# Tuning a nanobody against a BlaI/MecI/CopY family regulator

A surface that mixes flexible, charged side chains with small polar and nonpolar ones is awkward to bind, because a partner has to cover the greasy parts while compensating each polar group it takes out of water. That was the problem posed by this site on a bacterial transcriptional regulator of the BlaI/MecI/CopY family.

Target sequence: MRKPRVPPRPPSGFSRRERQIMDIVYRLGTATAADIHARMSDPPTYTTVRGLLRILVNKNHLVVRSDGARFVYHPRTPRRHAGTSTLAHVIRTFFDGSAASAMAALLGSADLELSRSELQRISSMIKRARAKAERT

Starting nanobody: EVQLVESGGGLVQAGGSLRLSCAASGFTVSRGYMTWYRQAPGKEREWVAAIFEDGSTYYADSVKGRFTISRDNSKNTVYLQMNSLKPEDTAVYYCNVIVFLRGGGEKDYWGQGTQVTVSS

Structure prediction before any mutation:
Amino acid sequence: MRKPRVPPRPPSGFSRRERQIMDIVYRLGTATAADIHARMSDPPTYTTVRGLLRILVNKNHLVVRSDGARFVYHPRTPRRHAGTSTLAHVIRTFFDGSAASAMAALLGSADLELSRSELQRISSMIKRARAKAERT
Amino acid sequence: EVQLVESGGGLVQAGGSLRLSCAASGFTVSRGYMTWYRQAPGKEREWVAAIFEDGSTYYADSVKGRFTISRDNSKNTVYLQMNSLKPEDTAVYYCNVIVFLRGGGEKDYWGQGTQVTVSS
Repeated sequence: MRKPRVPPRPPSGFSRRERQIMDIVYRLGTATAADIHARMSDPPTYTTVRGLLRILVNKNHLVVRSDGARFVYHPRTPRRHAGTSTLAHVIRTFFDGSAASAMAALLGSADLELSRSELQRISSMIKRARAKAERT
Repeated sequence: EVQLVESGGGLVQAGGSLRLSCAASGFTVSRGYMTWYRQAPGKEREWVAAIFEDGSTYYADSVKGRFTISRDNSKNTVYLQMNSLKPEDTAVYYCNVIVFLRGGGEKDYWGQGTQVTVSS
């Protein structure tokens, strides 16, 4: 008997400001408080940004280290893993859990052009997935 | 000199309530980033709650909905109202303020802690 898949996680518990910060840090890879503050829309005070960073470290979403002159922050969860969790949430919320519907929307988007090599890679990944499913 | 003195800890039955106080001197609580931490025996210090100068508040998931951080600017004091206490809340509770310096540095100031014990 196959165990059920991991149950759906609830939506992120981040406040709006915490989400803004996490998005910026993921884009930059590593960031100082000044880097983050400069990139926030409708930013709070610099002191508030520093306090929120400490909260995110305390919640184990960020890791901090000193480079001697200042604190530098990076995400605890690798970008790839966080990206797949977010994608799963989008598929559940907007595509009724249908990966095919989400892929169709992506491939039909005028703003996204996939290179020939990217299309070949996707095609190969689909072939491998079908072969694996048939072997079971 | 910045000093923080916690009080209001004690022994309480599970389901009970306590209110912790952190009296500050040498700085103004309405201008600080004030936090509560706790440390249970054999465990690392854990962040509990924070209040910012603009009055916004943040909580650890383990205490959200049960604990409330607040301040009284006239008494230069920060509070932690703890309701629906559980044995897992047993710890020494520490008040902390962080003073953010120009140039990116910061100074932490800590109280000596107050013991909270929740019996089952």

All structures and binding outcomes here were computed, not measured. Each candidate was built on and compared with the best design so far, called the reference. Numbering is sequential along each chain and follows no antibody scheme.

## 1. G103D and D108N

Together, G103D and D108N strengthened predicted binding. The starting nanobody could not be placed reliably on the target, but this candidate could. In CDR3, Asp103 grazed target Ala69 and Asn108 grazed target Arg54, contacts too light to explain the gain. Both changes were kept.

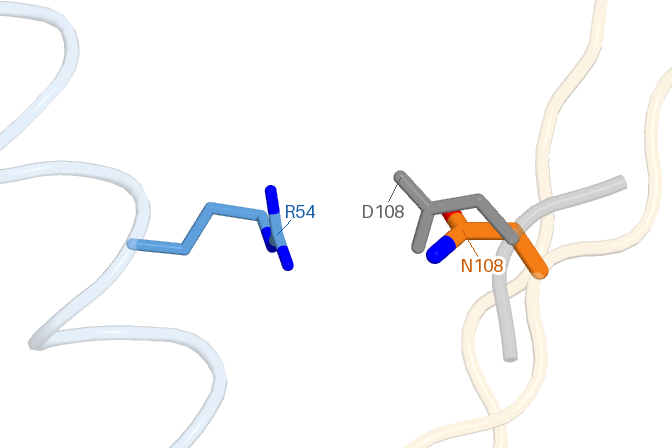
D108N beside target Arg54, with the old side chain in gray, the new one in orange and the target residue in blue. Here and below, any dashes link polar atoms that lie close in one sampled model; the description keeps to bonds found in a majority of the models.

## 2. Y33T, F52R, F100Q and E106F

The set Y33T, F52R, F100Q and E106F seemed to hurt modelled binding badly. In the reference, Tyr33 (CDR1), Phe52 (CDR2) and Phe100 (CDR3) gathered around Gly51 on a target helix, while Glu106 (CDR3) formed salt bridges with target Arg50 and Arg54. The candidate had no dependable binding mode. Losing both packing and charge pairing probably mattered, though no single change could be blamed.

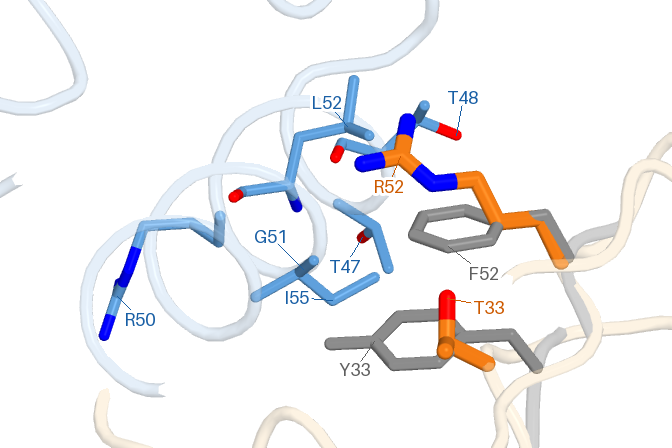
F52R and Y33T overlaid on the reference pose, near target Thr48, Gly51, Leu52 and Ile55.

## 3. F100P

For F100P, the model expected binding to fall sharply. The Phe100 ring had rested against target Thr47, Arg50 and Gly51, and with proline no convincing complex emerged. Glycine leaves room on a helix for a broad ring. Proline probably could not cover that patch, and may also have distorted CDR3.

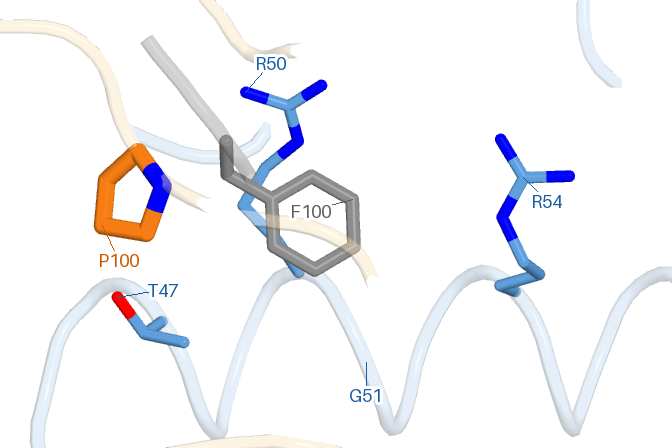
F100P overlaid on the reference pose, with target Thr47, Arg50, Gly51 and Arg54.

## 4. E106W

E106W greatly weakened predicted binding. Besides pairing with target Arg50 and Arg54, Glu106 had leaned on target Phe71. The tryptophan version found no reliable placement, suggesting that aromatic bulk could not replace a negative charge beside those arginines.

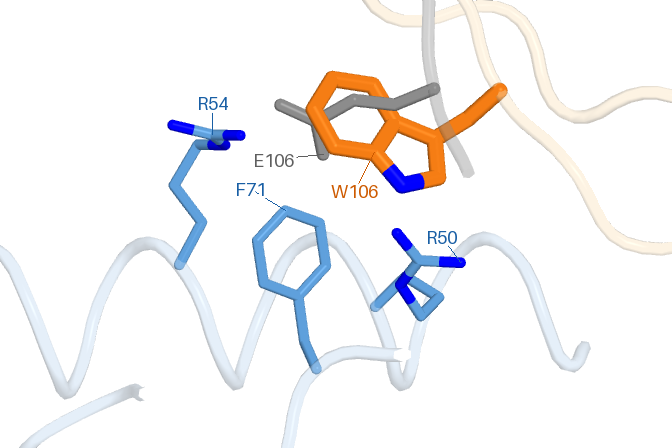
E106W overlaid on the reference pose, with target Arg50, Arg54 and Phe71.

## 5. I98V and G105F

I98V with G105F seemed to help modelled binding, and both CDR3 changes stayed. Val98 lay against target Arg54, as isoleucine had. Gly105 had only brushed target Arg50, whereas Phe105 hydrogen-bonded to it through the backbone.

The Leu101 backbone also gained a bond to target Arg50, Asp103 settled against target Arg70, and Asn108 bonded to target Arg54. Hydrogen bonds from Tyr58 to target Ser15 and from the Gly104 backbone to target Arg50 disappeared. The benefit may therefore have come from a repositioned loop.

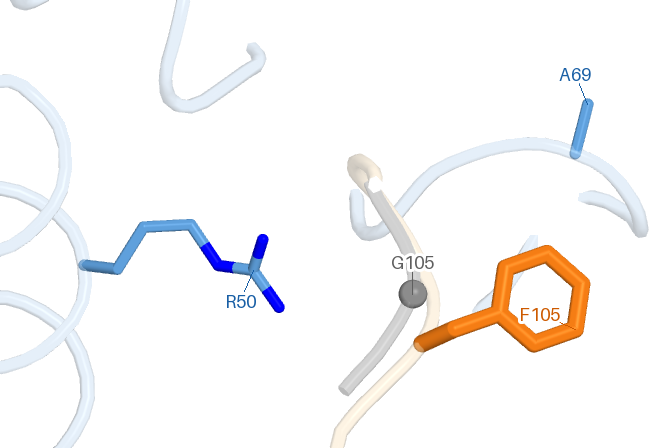
G105F near target Arg50 and Ala69.

## 6. N96A and D103E

With N96A and D103E, binding was expected to fall. At the base of CDR3, Ala96 lost the light touch of asparagine on target Arg54. Glu103 only skimmed target Ala69 and Arg70, where aspartate had packed against the latter. Since charge was preserved, the longer acid may have fitted less well, although N96A could also have been responsible.

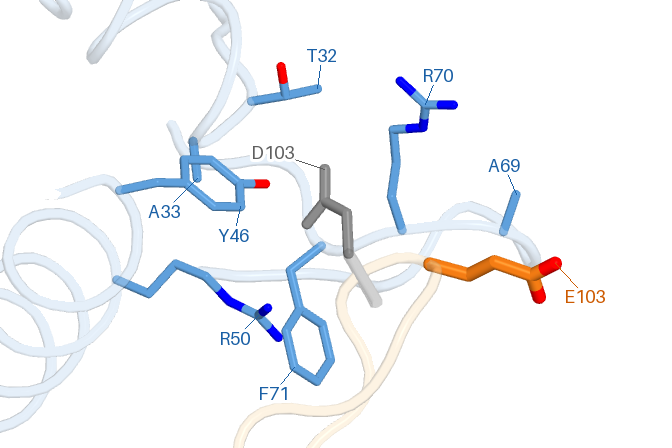
D103E among target Tyr46, Arg50, Ala69, Arg70 and Phe71.

## 7. F52L

F52L strengthened predicted binding and joined the reference. Leucine kept the contacts with target Gly51, Leu52 and Ile55 but gave up Thr48. Nearby, Tyr33 gained packing on target Arg54, Ala50 met target Ile55, and Glu53 hydrogen-bonded to target Thr45.

The smaller hydrophobe perhaps let CDR2 seat better, outweighing the hydrogen bonds lost from Tyr33, Tyr37 and Asn108 to the target's Gly51 backbone, Asn58 and Arg54, respectively.

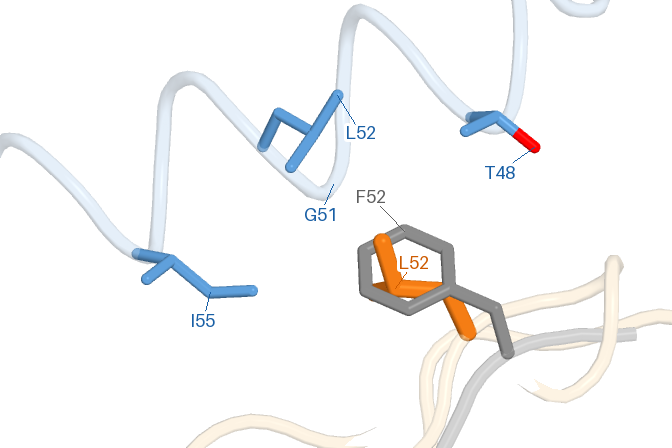
F52L against target Thr48, Gly51, Leu52 and Ile55.

## 8. E53N and D103R

E53N plus D103R appeared to hurt computed binding. In CDR2, Asn53 bonded to target Thr48 in place of glutamate's contacts with Thr45 and Thr47. Asp103 had by now been hydrogen-bonding to target Tyr46 and packing on Arg70, but Arg103 merely grazed target residues 69 to 71. The salt bridge from Glu106 to target Arg50 also went. Removing acids and adding a cation probably suited this basic surface poorly.

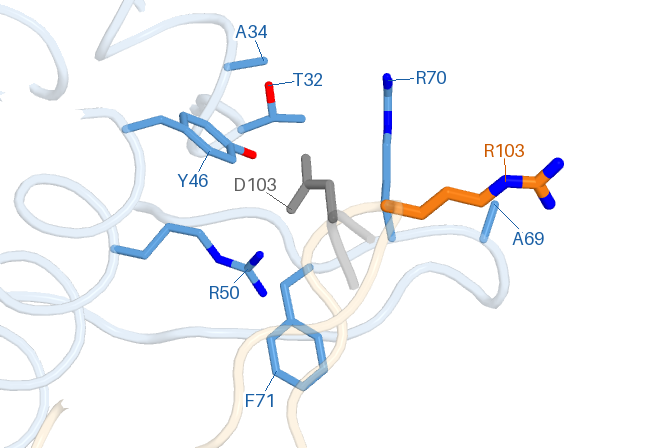
D103R near target Tyr46, Arg50, Ala69, Arg70 and Phe71.

## 9. D103G

For the reversion D103G, the model expected weaker binding. Glycine made a backbone-to-backbone hydrogen bond with target Phe71 but lost aspartate's contacts with target Tyr46 and Arg70, and Glu106 again lost its bridge to target Arg50. New packing of Phe105 on target Ala69 and Arg70 did not compensate. Asp103 apparently helped hold the loop in a favorable position.

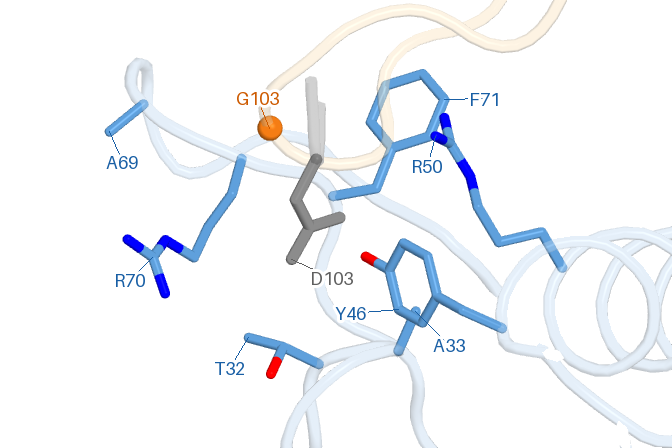
D103G with target Tyr46, Arg50, Arg70 and Phe71.

## 10. Y33V, T35S, E53D and L101I

Y33V, T35S, E53D and L101I together improved predicted binding, and all were carried forward. Asp53 retained glutamate's contacts with target Thr45 and Thr47 and added a hydrogen bond and packing with Thr48, a plausible match between a short carboxylate and threonine hydroxyls. Val33 kept only a faint touch on target Gly51, and position 35 made no lasting contact before or after.

Backbone bonds to target Arg50 vanished at positions 101 and 105, while one appeared at Arg102. Asp103 gained a salt bridge to target Arg50 and packing on Tyr46. The credit could not be divided among the changes.

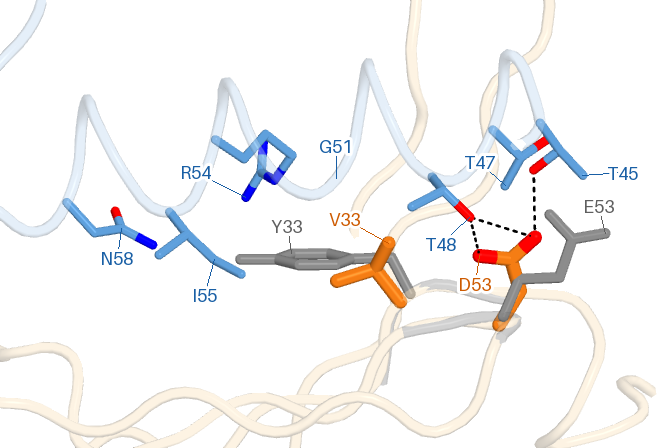
E53D and Y33V with target Thr45, Thr47, Thr48, Gly51, Arg54 and Ile55.

## 11. L52F and N96S

L52F with N96S seemed to do modelled binding serious harm. Phe52 regained target Thr48, but Ala50 lost target Ile55, and Ser96 no longer reached target Arg54. This agreed with the earlier preference for leucine, although the contacts did not explain so large a drop and N96S may have contributed.

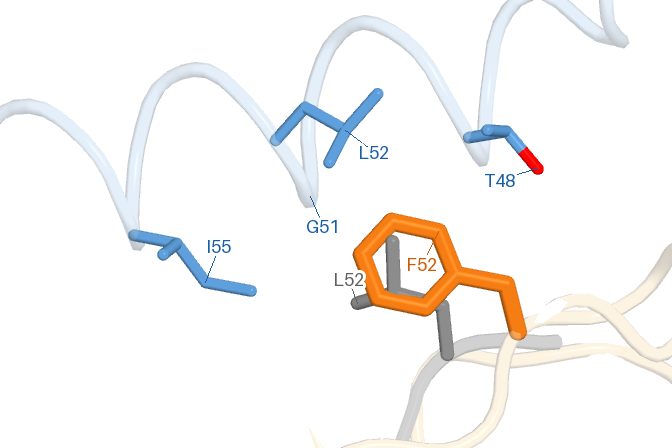
L52F beside target Thr48, Gly51, Leu52 and Ile55.

## 12. D103L

For D103L, the model expected binding to decline. Leucine packed against target Ala69 and Arg70 and made a backbone bond with Phe71, but surrendered aspartate's hydrogen bond to target Tyr46 and salt bridge to Arg50. Binder Arg102 and Glu106 lost their bonds to that arginine too. Nonpolar contact was apparently a poor trade for this polar network.

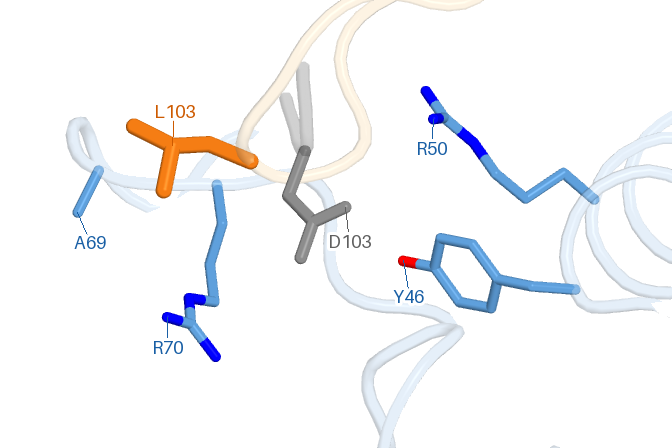
D103L with target Tyr46, Arg50, Ala69 and Arg70.

## 13. N96Q, G104Y, E106A and N108Y

N96Q, G104Y, E106A and N108Y weakened predicted binding by a wide margin. Gln96 still brushed target Arg54, Tyr104 packed on target Ala69 and Arg70, and Tyr108 kept the hydrogen bond to target Arg54 while adding packing. However, Ala106 lost glutamate's salt bridges, and Asp103 lost its own to target Arg50. Those losses probably outweighed the new aromatic contacts.

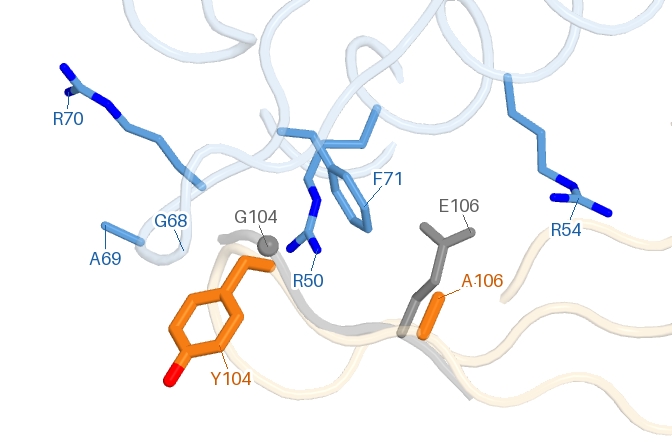
G104Y and E106A near target Arg50, Arg54, Ala69, Arg70 and Phe71.

## 14. D54W, Y58T, R102Q and G104L

The combination of D54W, Y58T, R102Q and G104L appeared very damaging to computed binding, leaving no trustworthy pose. In CDR2, Tyr58 had covered target Glu18, Leu52 and Ile55. Asp54 and Gly104 had made only glancing contacts, and Arg102 had bonded through its backbone. Losing the tyrosine ring was one possible cause, and crowding at positions 54 or 104 another.

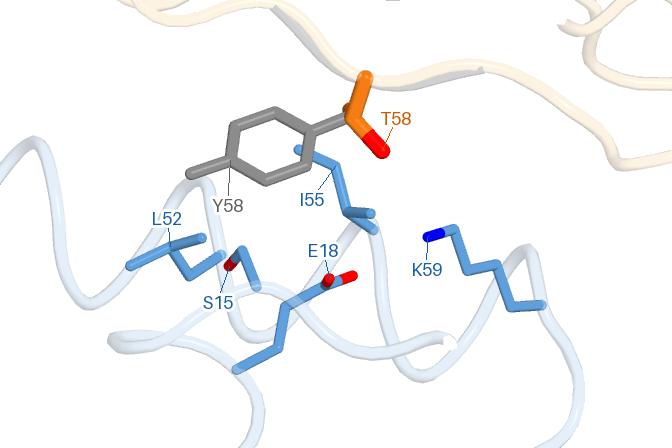
Y58T overlaid on the reference pose, near target Glu18, Leu52 and Ile55.

## 15. D54G, R102T, F105Y and E106L

With D54G, R102T, F105Y and E106L, the model expected binding to drop steeply, and it could not settle on a complex. Asp54 and Phe105 had been marginal contacts, and the Arg102 backbone had bonded to target Arg50. Removing Glu106 from target Arg50 and Arg54 was the likeliest cause, given candidate 4, but was not isolated here.

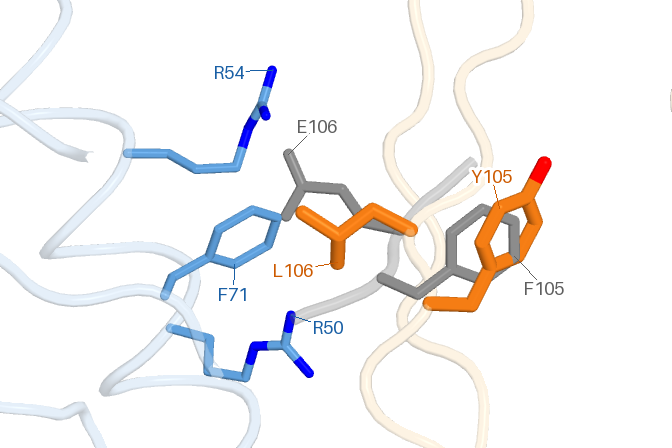
E106L and F105Y overlaid on the reference pose, with target Arg50, Arg54 and Phe71.

## 16. S35T, D53E, D103G and F105G

The reversions S35T, D53E, D103G and F105G weakened predicted binding. Thr35 stayed off the target, Glu53 lost target Thr48, and Gly103 gave up target Tyr46, Arg50 and Arg70. The backbones of Ile101, Gly104 and Gly105 bonded to target Arg50 in place of Arg102, but Glu106 lost its bridge there. Backbone bonds seemed an inadequate substitute for charge pairing.

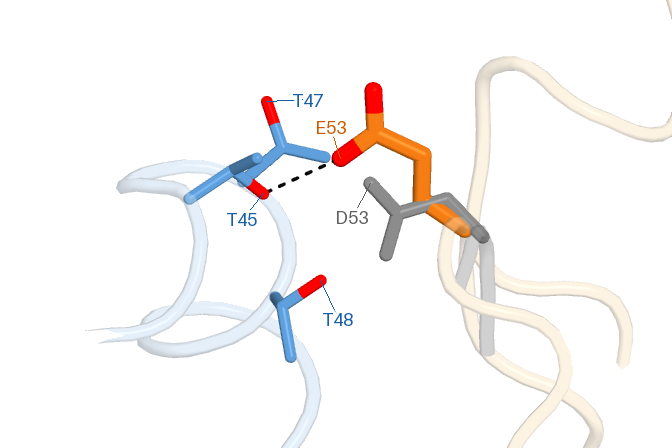
D53E beside target Thr45, Thr47 and Thr48.

## What the predictions favored

Candidate 10 was the best overall, with a confidently modelled interface and far better predicted binding than the start. It carried Y33V, T35S, F52L, E53D, I98V, L101I, G103D, G105F and D108N.

Final sequence: EVQLVESGGGLVQAGGSLRLSCAASGFTVSRGVMSWYRQAPGKEREWVAAILDDGSTYYADSVKGRFTISRDNSKNTVYLQMNSLKPEDTAVYYCNVVVFIRDGFEKNYWGQGTQVTVSS

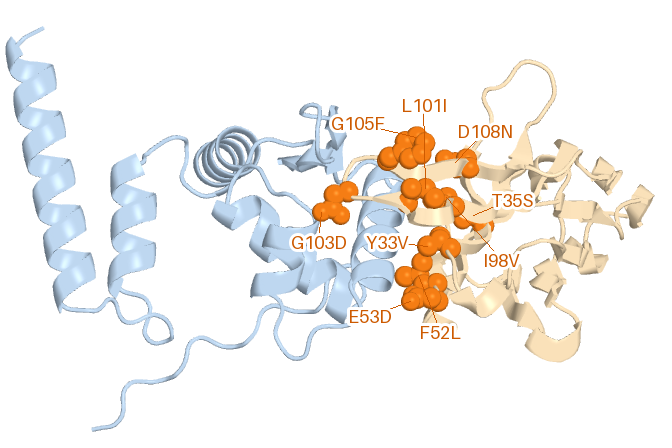
The whole final complex, with the target in pale blue, the binder in pale orange and side chains that differ from the start as orange spheres.

The predictions favored nonpolar cover for the target helix around Gly51 and Ile55. On the binder, that meant a ring at Phe100 and a compact hydrophobe at Leu52, accompanied by Ala50, Tyr58 and framework Trp47.

Around that patch they favored well-placed acids: Glu106 for target Arg50 and Arg54, Asp103 for target Tyr46 and Arg50, and, less certainly, Asp53 for target Thr45 and Thr48. Binder Val98 and Asn108 added packing and a hydrogen bond at target Arg54.

The changes to avoid, on this computed evidence, were proline at 100, replacing Asp103, and above all trading the charge of Glu106 for nonpolar surface.